# Editing an antibody against ribosomal protein eL31

The target is large ribosomal subunit protein eL31 from the TACK group.

Target sequence: MEERLLVIPLKRAYYYTRWRRVEKAVKLLKEKVAKHMKAKEVKLSTAVNEALWSRGAQKPPRRLEVKAVKDEDGVVWVRLQSEETS

Starting antibody Fv, with heavy (HC) and light (LC) chains each numbered sequentially: VH: QVQLVQSGAEVKKPGSSVKVSCKASGGTSSDVEYSWVRQAPGQGLEWMGGITPIYGRANYAQKFQGRVTITADESTSTAYMELSSLRSEDTAVYYCARQEVDDDSDDDDSDPVLIIWGQGTTVTVSS VL: QSALTQPASVSASPGQSITISCTGTSSQFRDDGLVSWYQQHPGKAPKLLIFDVSLRPSGVSHRFSGSKSGNTASLTISGLQAEDEADYYCSSGEGIMGAVFGTGTKVTVL

Predicted complex (target, then binder):
Amino acid sequence: MEERLLVIPLKRAYYYTRWRRVEKAVKLLKEKVAKHMKAKEVKLSTAVNEALWSRGAQKPPRRLEVKAVKDEDGVVWVRLQSEETS
Amino acid sequence: QVQLVQSGAEVKKPGSSVKVSCKASGGTSSDVEYSWVRQAPGQGLEWMGGITPIYGRANYAQKFQGRVTITADESTSTAYMELSSLRSEDTAVYYCARQEVDDDSDDDDSDPVLIIWGQGTTVTVSS
Amino acid sequence: QSALTQPASVSASPGQSITISCTGTSSQFRDDGLVSWYQQHPGKAPKLLIFDVSLRPSGVSHRFSGSKSGNTASLTISGLQAEDEADYYCSSGEGIMGAVFGTGTKVTVL
């Protein structure tokens, strides 16, 4: 199990037309985490998705503080650093 | 290098329509946006509308809503703008512009946005 | 919707610096909007100079810089040269998509 705390910049999503921004922010987040963690696949927690969409499709956060955990299969799960673990 | 080549100059009578084409060459991405911007003689730039071809979604400035139709053909990398019910005030140079966001996460020294303009198409409306 | 406000003209001698202002309402300068600058020589299409307030594309001289404070964006041309004589337009929007352009500024090199 490999675990990292990351701050992922998402400002480039704002260069797209407003209605596409959160969709592009999701893609950016997954790509940047995959690069940092050398992941085969990246999955986002419900809390991460809610944070990305919290202000609708047009105003994703400009950066996101996450905890990325890579499992035995090379799959990385992304959670908010503020997210409670159960 | 992406280049935009527009169709040639047109002379039109009031009440008629004009359709201007804008062909892109040299581009590597299909996820792009085209806009149409006009400039009347001695005047500034005015955005008319645009299209995102991969989604088939057009947006129009309120001033032109109902008179302008913007379409695209992905197979030929060509955008079109048609303006109807022409008036003398529509005499202008009509530009297309193509906007592409570099969505590669390896963004070391690359420009985050590429914006390229066509050469312009003069449309003259006179009786 | 009204154009962003720019001075009609600015002139200076070669080697001097000039600043072109671009002022709009708070609705025209939304915090999620993008401010850009374009250069247009006579008879030519516009060319992007500055994107997102201060980003300079590859191939644009370091003599061009951009900034923004409140509802006013600024383009500065340092070390003015003869080829800088052109019209300059600011814009606010999603790049070109949905752009509101400024009224334009003619720069004259004396």

All structures and outcomes described here are computed predictions, plausible but untested by measurement.

## 1. HC Q99D + HC D104S

In CDR-H3, HC Gln99 grazes target Tyr15 and HC Asp104 grazes target Arg12. Once both edits are in place, the candidate is predicted to bind much more loosely than the starting design, which remains the reference. No dependable pose emerges, and such faint original contacts do not explain the loss.

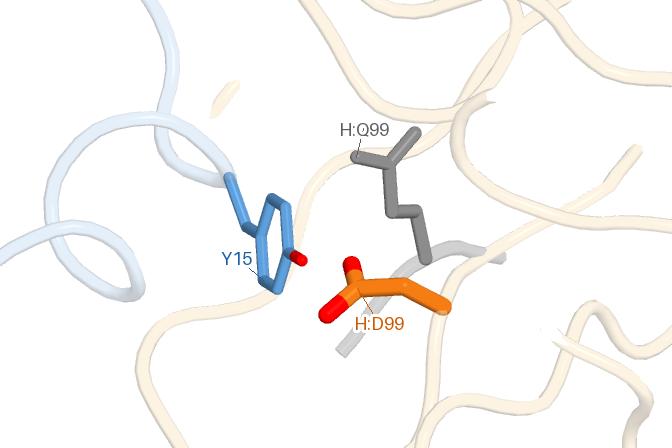
HC Q99D overlaid on the reference pose, with the old side chain gray, the new one orange and target Tyr15 blue. In every panel, a dashed line is a polar contact in that particular model; the text goes by what most predictions agree on, which may be fewer bonds.

## 2. HC D31Y + HC Y55L

HC Asp31 in CDR-H1 forms salt bridges with target Arg20 and Lys24. HC Tyr55 in CDR-H2 rests against target Trp19 and Arg20 and hydrogen-bonds to Glu23. With these edits, modelled binding appears far weaker. The pose is uncertain, but losing both a complementary charge and a hydrogen-bonding ring is a plausible cause.

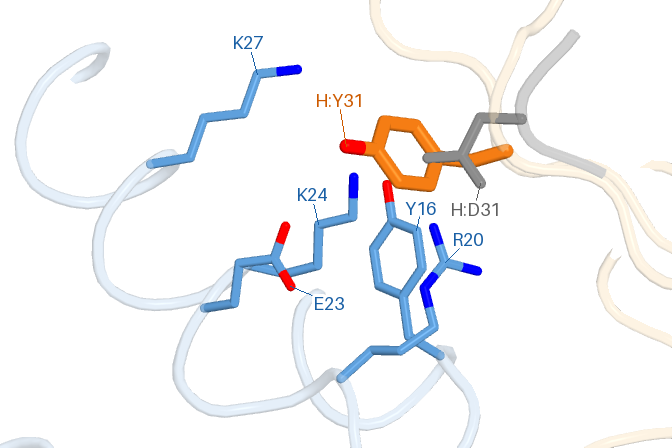
HC D31Y overlaid on the reference pose, near target Arg20, Glu23 and Lys24.

## 3. HC R57L + HC D107Y

Consider replacing HC Arg57, which lies against target Trp19 from CDR-H2, and HC Asp107, which pairs with target Arg12 from CDR-H3. Relative to the reference, predicted affinity is sharply lowered. The new contacts are unresolved, though tyrosine cannot keep the salt bridge and leucine may suit the indole ring less well than arginine.

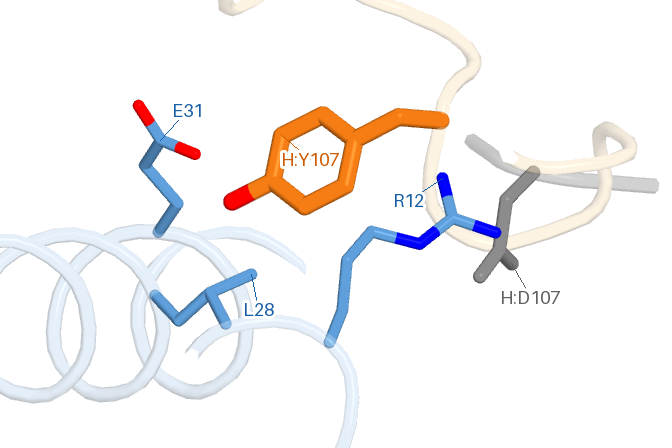
HC D107Y overlaid on the reference pose, near target Arg12, Leu28 and Glu31.

## 4. HC R57S + LC G33S

HC Arg57 leans on target Trp19, while LC Gly33 in CDR-L1 just reaches target Arg18. Once both become serine, the candidate is expected to bind more loosely.

Neither serine holds a steady contact. HC Thr52 and HC Tyr55 also lose their packing against target Trp19, and HC Glu33 loses its hydrogen bond to target Thr17. A new salt bridge from LC Asp31 to target Lys59 apparently cannot compensate. The long arginine may help hold the patch around the tryptophan together.

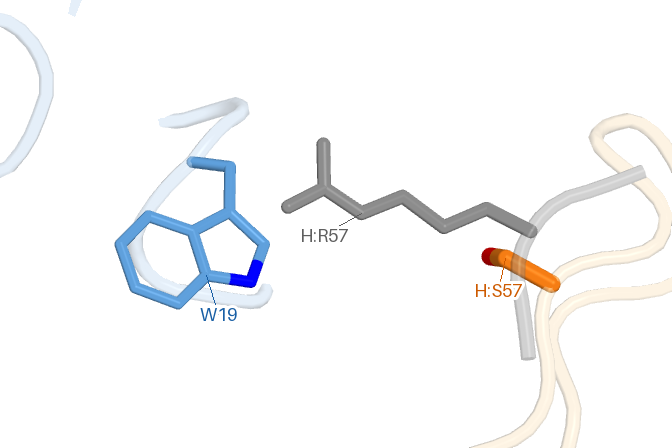
HC R57S beside target Trp19.

## 5. HC R57I + LC D31G

HC Arg57, the neighbour of target Trp19, now changes alongside LC Asp31, whose backbone hydrogen-bonds to target Arg62. With this pair, the candidate appears to bind less tightly in the model. Its placement is unreliable, but branched isoleucine may cover the indole poorly, and glycine may slacken CDR-L1.

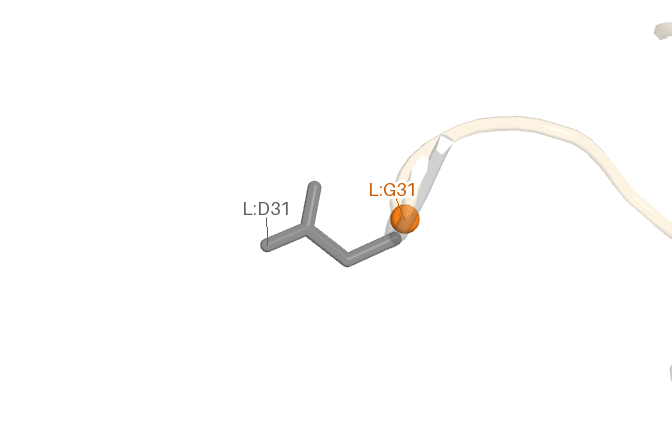
LC D31G, with no target residue near enough to be drawn.

## 6. HC Y55W + LC L55S

HC Tyr55 contacts target Trp19, Arg20 and Glu23, and LC Leu55 in CDR-L2 brushes target Tyr15. Once these edits are made, predicted binding is far looser. There is no trustworthy pose, but tryptophan lacks the tyrosine hydroxyl and may be too bulky here.

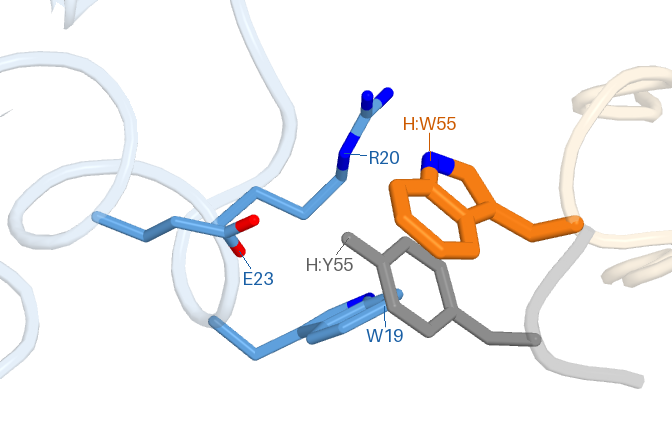
HC Y55W with target Trp19, Arg20 and Glu23.

## 7. LC D31Y + LC D32W

LC Asp31 bonds through its backbone to target Arg62. LC Asp32 sits against target Tyr14 and Lys59, forms salt bridges with Arg18 and Arg21, and makes a backbone hydrogen bond to Arg21. With aromatics at both positions, computed binding appears much weaker. The geometry is unsettled, but large neutral rings probably fit this basic patch less well than small acids.

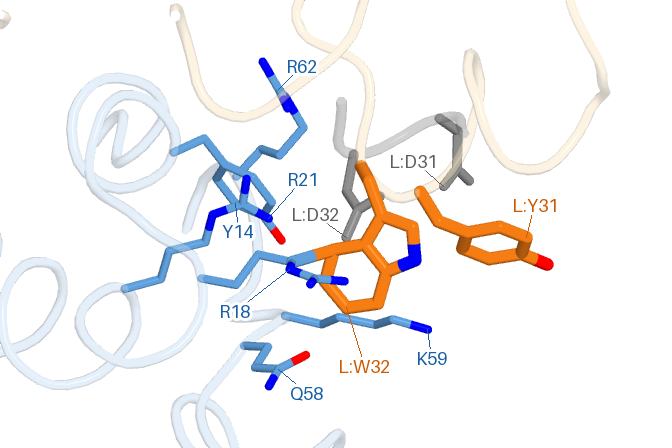
LC D31Y + LC D32W among target Tyr14, Arg18, Arg21, Lys59 and Arg62.

## 8. HC D31E + HC Y55F

Consider lengthening HC Asp31, the partner of target Arg20 and Lys24, while removing the hydroxyl of HC Tyr55, the partner of target Glu23. Predicted affinity is greatly lowered, and no pose is well supported. Since charge and ring both survive, the acid's exact reach or the hydroxyl's hydrogen bond may matter.

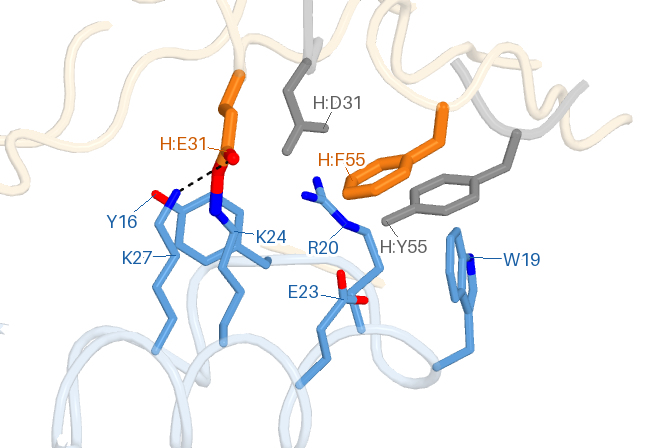
HC D31E + HC Y55F near target Trp19, Arg20, Glu23 and Lys24.

## 9. HC S105D + LC D32G

HC Ser105 in CDR-H3 skims target Glu31 and Lys32, and LC Asp32 pairs with target Arg18 and Arg21. Once both are replaced, the candidate is expected to bind far more loosely. Its contacts cannot be assigned, but glycine gives up the salt bridges, and the new aspartate may repel target Glu31.

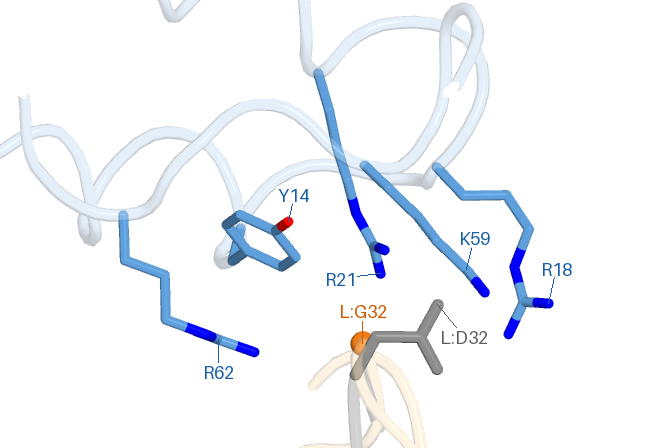
LC D32G with target Tyr14, Arg18, Arg21 and Lys59.

## 10. HC R57S + LC D32Y

These edits alter HC Arg57 at target Trp19 and LC Asp32 at target Arg18 and Arg21. With both, modelled binding appears much less tight, and the pose is doubtful. The loss exceeds that of candidate 4, which shares HC R57S, suggesting a cost to replacing the light-chain acid with tyrosine.

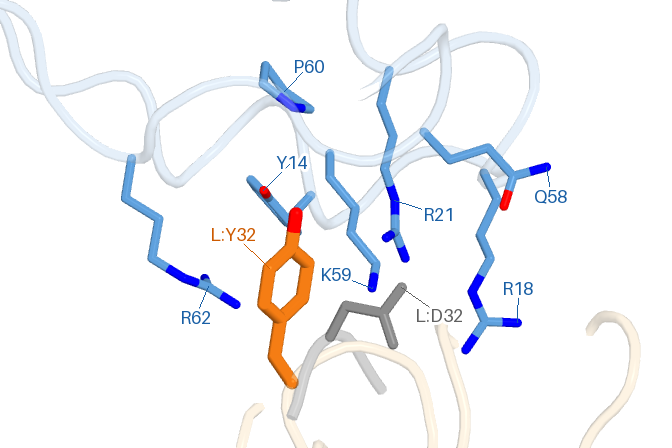
LC D32Y overlaid on the reference pose, near target Tyr14, Arg18, Arg21 and Lys59.

## 11. HC D102E + LC M97S

Consider editing HC Asp102, whose backbone bonds to target Arg12, and LC Met97 in CDR-L3, which lies against target Thr17. Computed affinity falls far below that of the reference. Without a firm pose the cause is open: serine may leave a gap, or glutamate may disturb CDR-H3.

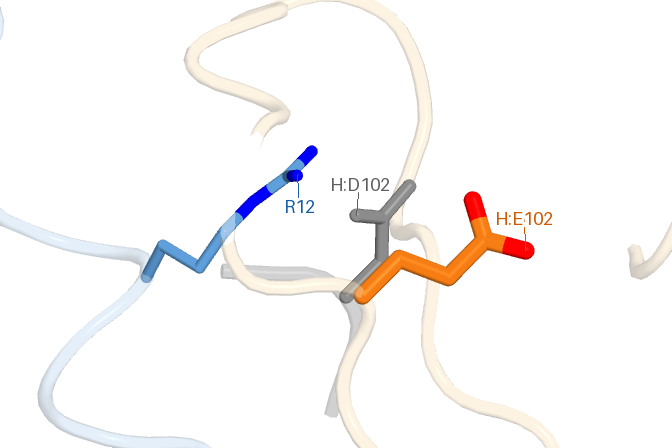
HC D102E overlaid on the reference pose, beside target Arg12.

## 12. HC E33N + LC D31Q

HC Glu33 in CDR-H1 touches and hydrogen-bonds to target Thr17 and forms a salt bridge with Arg20. LC Asp31 has its backbone bond to target Arg62. Once both acids become amides, predicted binding is much looser. The arrangement is unclear, but reduced attraction to a basic surface is a likely contributor.

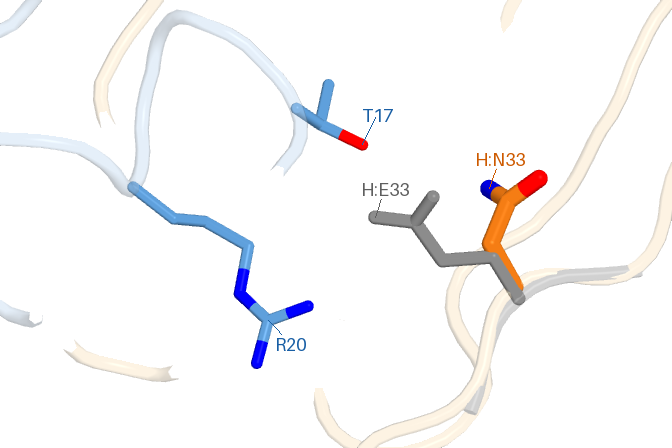
HC E33N overlaid on the reference pose, near target Thr17 and Arg20.

## 13. HC Y55F + LC D32E

HC Tyr55 hydrogen-bonds to target Glu23, and LC Asp32 engages target Arg18 and Arg21. With these conservative edits, the candidate is predicted to bind less tightly, and it lacks a reliable pose. The loss is milder than in the other candidates that alter LC Asp32, perhaps because the charge survives, although the accompanying edits differ. The starting design is still the reference.

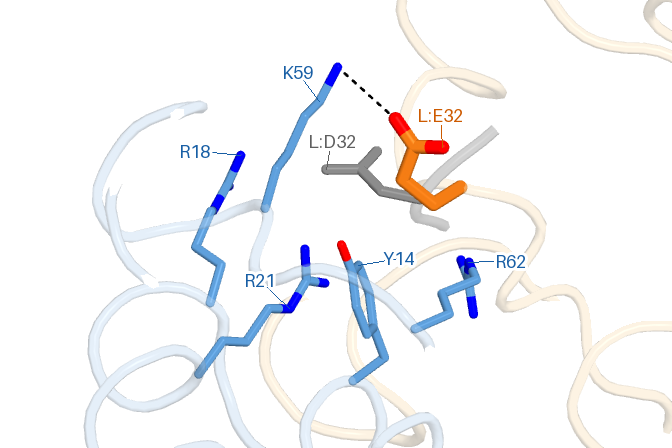
LC D32E with target Tyr14, Arg18, Arg21 and Lys59.

## 14. HC Q99Y + HC D103L

Consider changing HC Gln99, which grazes target Tyr15, and HC Asp103, which forms a salt bridge with target Lys27. Predicted affinity is raised, and this candidate becomes the reference.

HC Tyr99 hydrogen-bonds to the backbone of target Tyr15. HC Leu103 nestles among target Arg12, Tyr16, Lys24, Lys27 and Leu28. Lysine and arginine have long hydrocarbon stems, so even a basic patch can offer nonpolar packing, which may be worth more than an exposed salt bridge. Either edit could account for the gain.

Elsewhere, HC Pro112 settles against target Arg12 and LC Arg30 against target Arg18, while HC Asp104 approaches the like-charged target Glu31. Lost are the hydrogen bond from HC Glu33 to target Thr17, the packing of HC Thr52 against target Trp19, and the salt bridge from LC Asp32 to target Arg18.

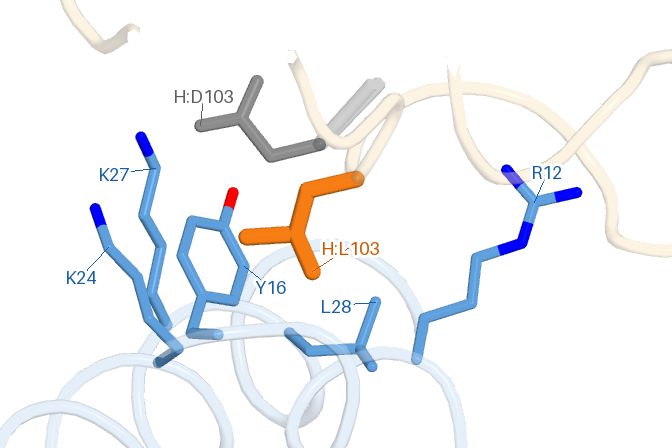
HC D103L among target Arg12, Tyr16, Lys24, Lys27 and Leu28.

## 15. HC Y99P + HC D106Q

HC Tyr99 bonds to the backbone of target Tyr15, and HC Asp106 pairs with target Lys35. Once both are changed, the candidate is expected to bind much more loosely, so the reference stands. No clear pose results, but proline may distort CDR-H3 as well as forfeit the hydrogen bond, and glutamine cannot keep the salt bridge.

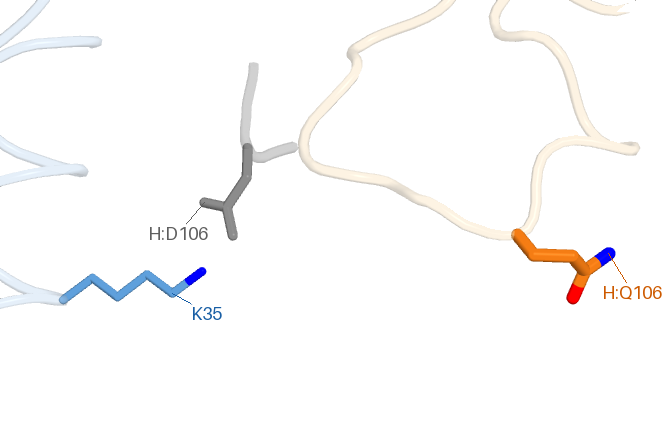
HC D106Q overlaid on the reference pose, beside target Lys35.

## 16. HC D104T + HC S110E

In CDR-H3, HC Asp104 lies close to target Glu31, and the backbone of HC Ser110 bonds to target Arg12. With these edits, modelled binding appears tighter, and both pass into the reference.

HC Thr104 now rests against target Glu31, whereas HC Glu110 only brushes target Arg12. Relief of repulsion between acids is a plausible reason, though neither edit is tested alone.

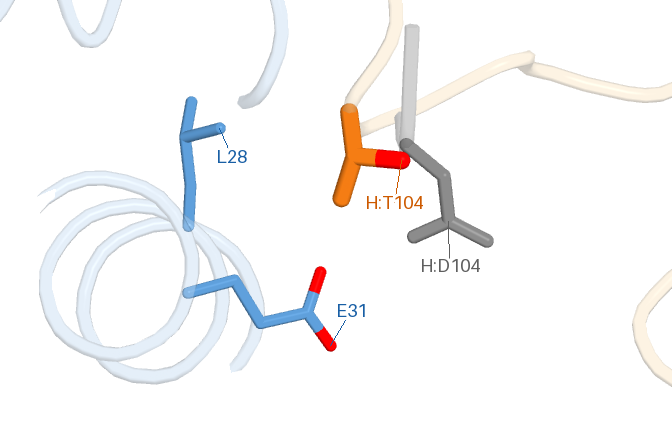
HC D104T near target Leu28 and Glu31.

## 17. LC G33Y + LC D52N

Consider replacing LC Gly33, currently without a lasting contact, and LC Asp52 in CDR-L2, which pairs with target Lys11 and both touches and hydrogen-bonds to Tyr15. Predicted affinity is lowered, and neither edit is kept.

LC Tyr33 scarcely reaches target Arg18, and LC Asn52 retains only a faint contact with target Tyr15. LC Asp31 gains a backbone bond to target Arg62, but HC Pro112 loses its packing against target Arg12. Asparagine is about the size of aspartate, so the missing charge may be responsible.

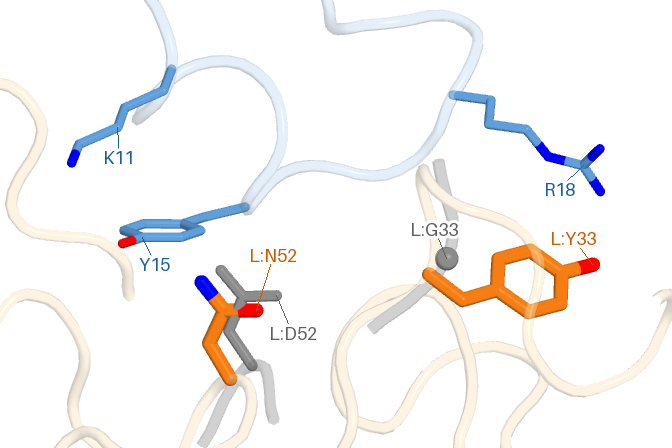
LC G33Y + LC D52N with target Lys11, Tyr15 and Arg18.

## 18. HC T52V + LC G98N

HC Thr52 in CDR-H2 lightly touches target Trp19 and Arg20, and LC Gly98 in CDR-L3 has no stable contact. Once both edits are in place, the candidate is predicted to bind more tightly and becomes the reference.

HC Val52 fits against target Trp19 and Arg20, while LC Asn98 grazes target Thr17 and Arg18. Target Thr17 also gains packing from HC Glu33, a hydrogen bond between its own backbone and that residue, and a hydrogen bond with LC Glu94. A methyl in place of a hydroxyl may suit the indole better, but the light-chain edit could also contribute.

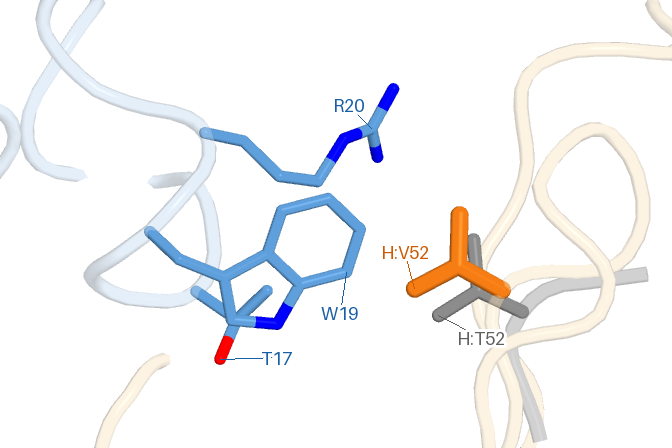
HC T52V near target Thr17, Trp19 and Arg20.

## The final design and what the target favors

Candidate 18 is the best overall, carrying HC T52V + Q99Y + D103L + D104T + S110E and LC G98N. It is predicted to bind far more tightly than the starting design, with moderate confidence in the modelled interface.

Final sequences: VH: QVQLVQSGAEVKKPGSSVKVSCKASGGTSSDVEYSWVRQAPGQGLEWMGGIVPIYGRANYAQKFQGRVTITADESTSTAYMELSSLRSEDTAVYYCARYEVDLTSDDDDEDPVLIIWGQGTTVTVSS VL: QSALTQPASVSASPGQSITISCTGTSSQFRDDGLVSWYQQHPGKAPKLLIFDVSLRPSGVSHRFSGSKSGNTASLTISGLQAEDEADYYCSSGEGIMNAVFGTGTKVTVL

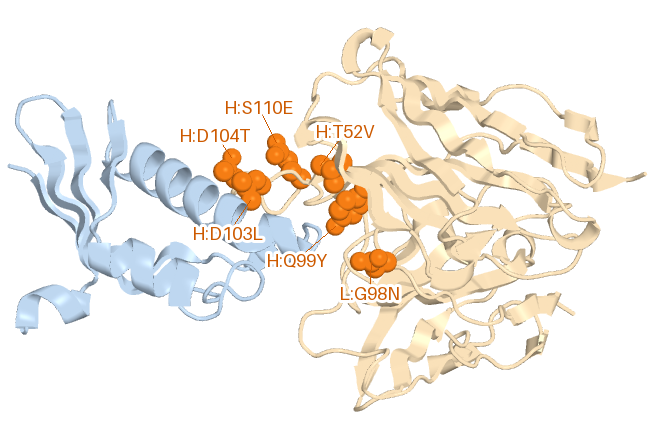
The whole final complex, with the target pale blue, the binder pale orange and side chains that differ from the start as orange spheres.

The predictions favor acids facing the target's basic residues: HC Asp31 at Arg20 and Lys24, HC Glu33 at Arg20, HC Asp106 at Lys35, LC Asp32 at Arg21, LC Asp52 at Lys11 and LC Glu94 at Arg18.

They also favor close packing around the target's aromatic rings. Target Tyr15 is surrounded by HC Tyr99, Val101, Pro112 and Val113 and by LC Leu34 and Phe51. Target Trp19 meets HC Val52, Tyr55 and Arg57, with the tyrosine also bonding to target Glu23. Acid is not preferred everywhere: the best design has nonpolar HC Leu103 beside target Tyr16 and Leu28, and neutral HC Thr104 beside target Glu31.

The predictions disfavor candidates that neutralize or lengthen HC Asp31 or LC Asp32, neutralize HC Glu33, HC Asp106 or LC Asp52, or replace HC Tyr55 or HC Arg57. Because every edit comes with a partner, these preferences at single positions remain inferences.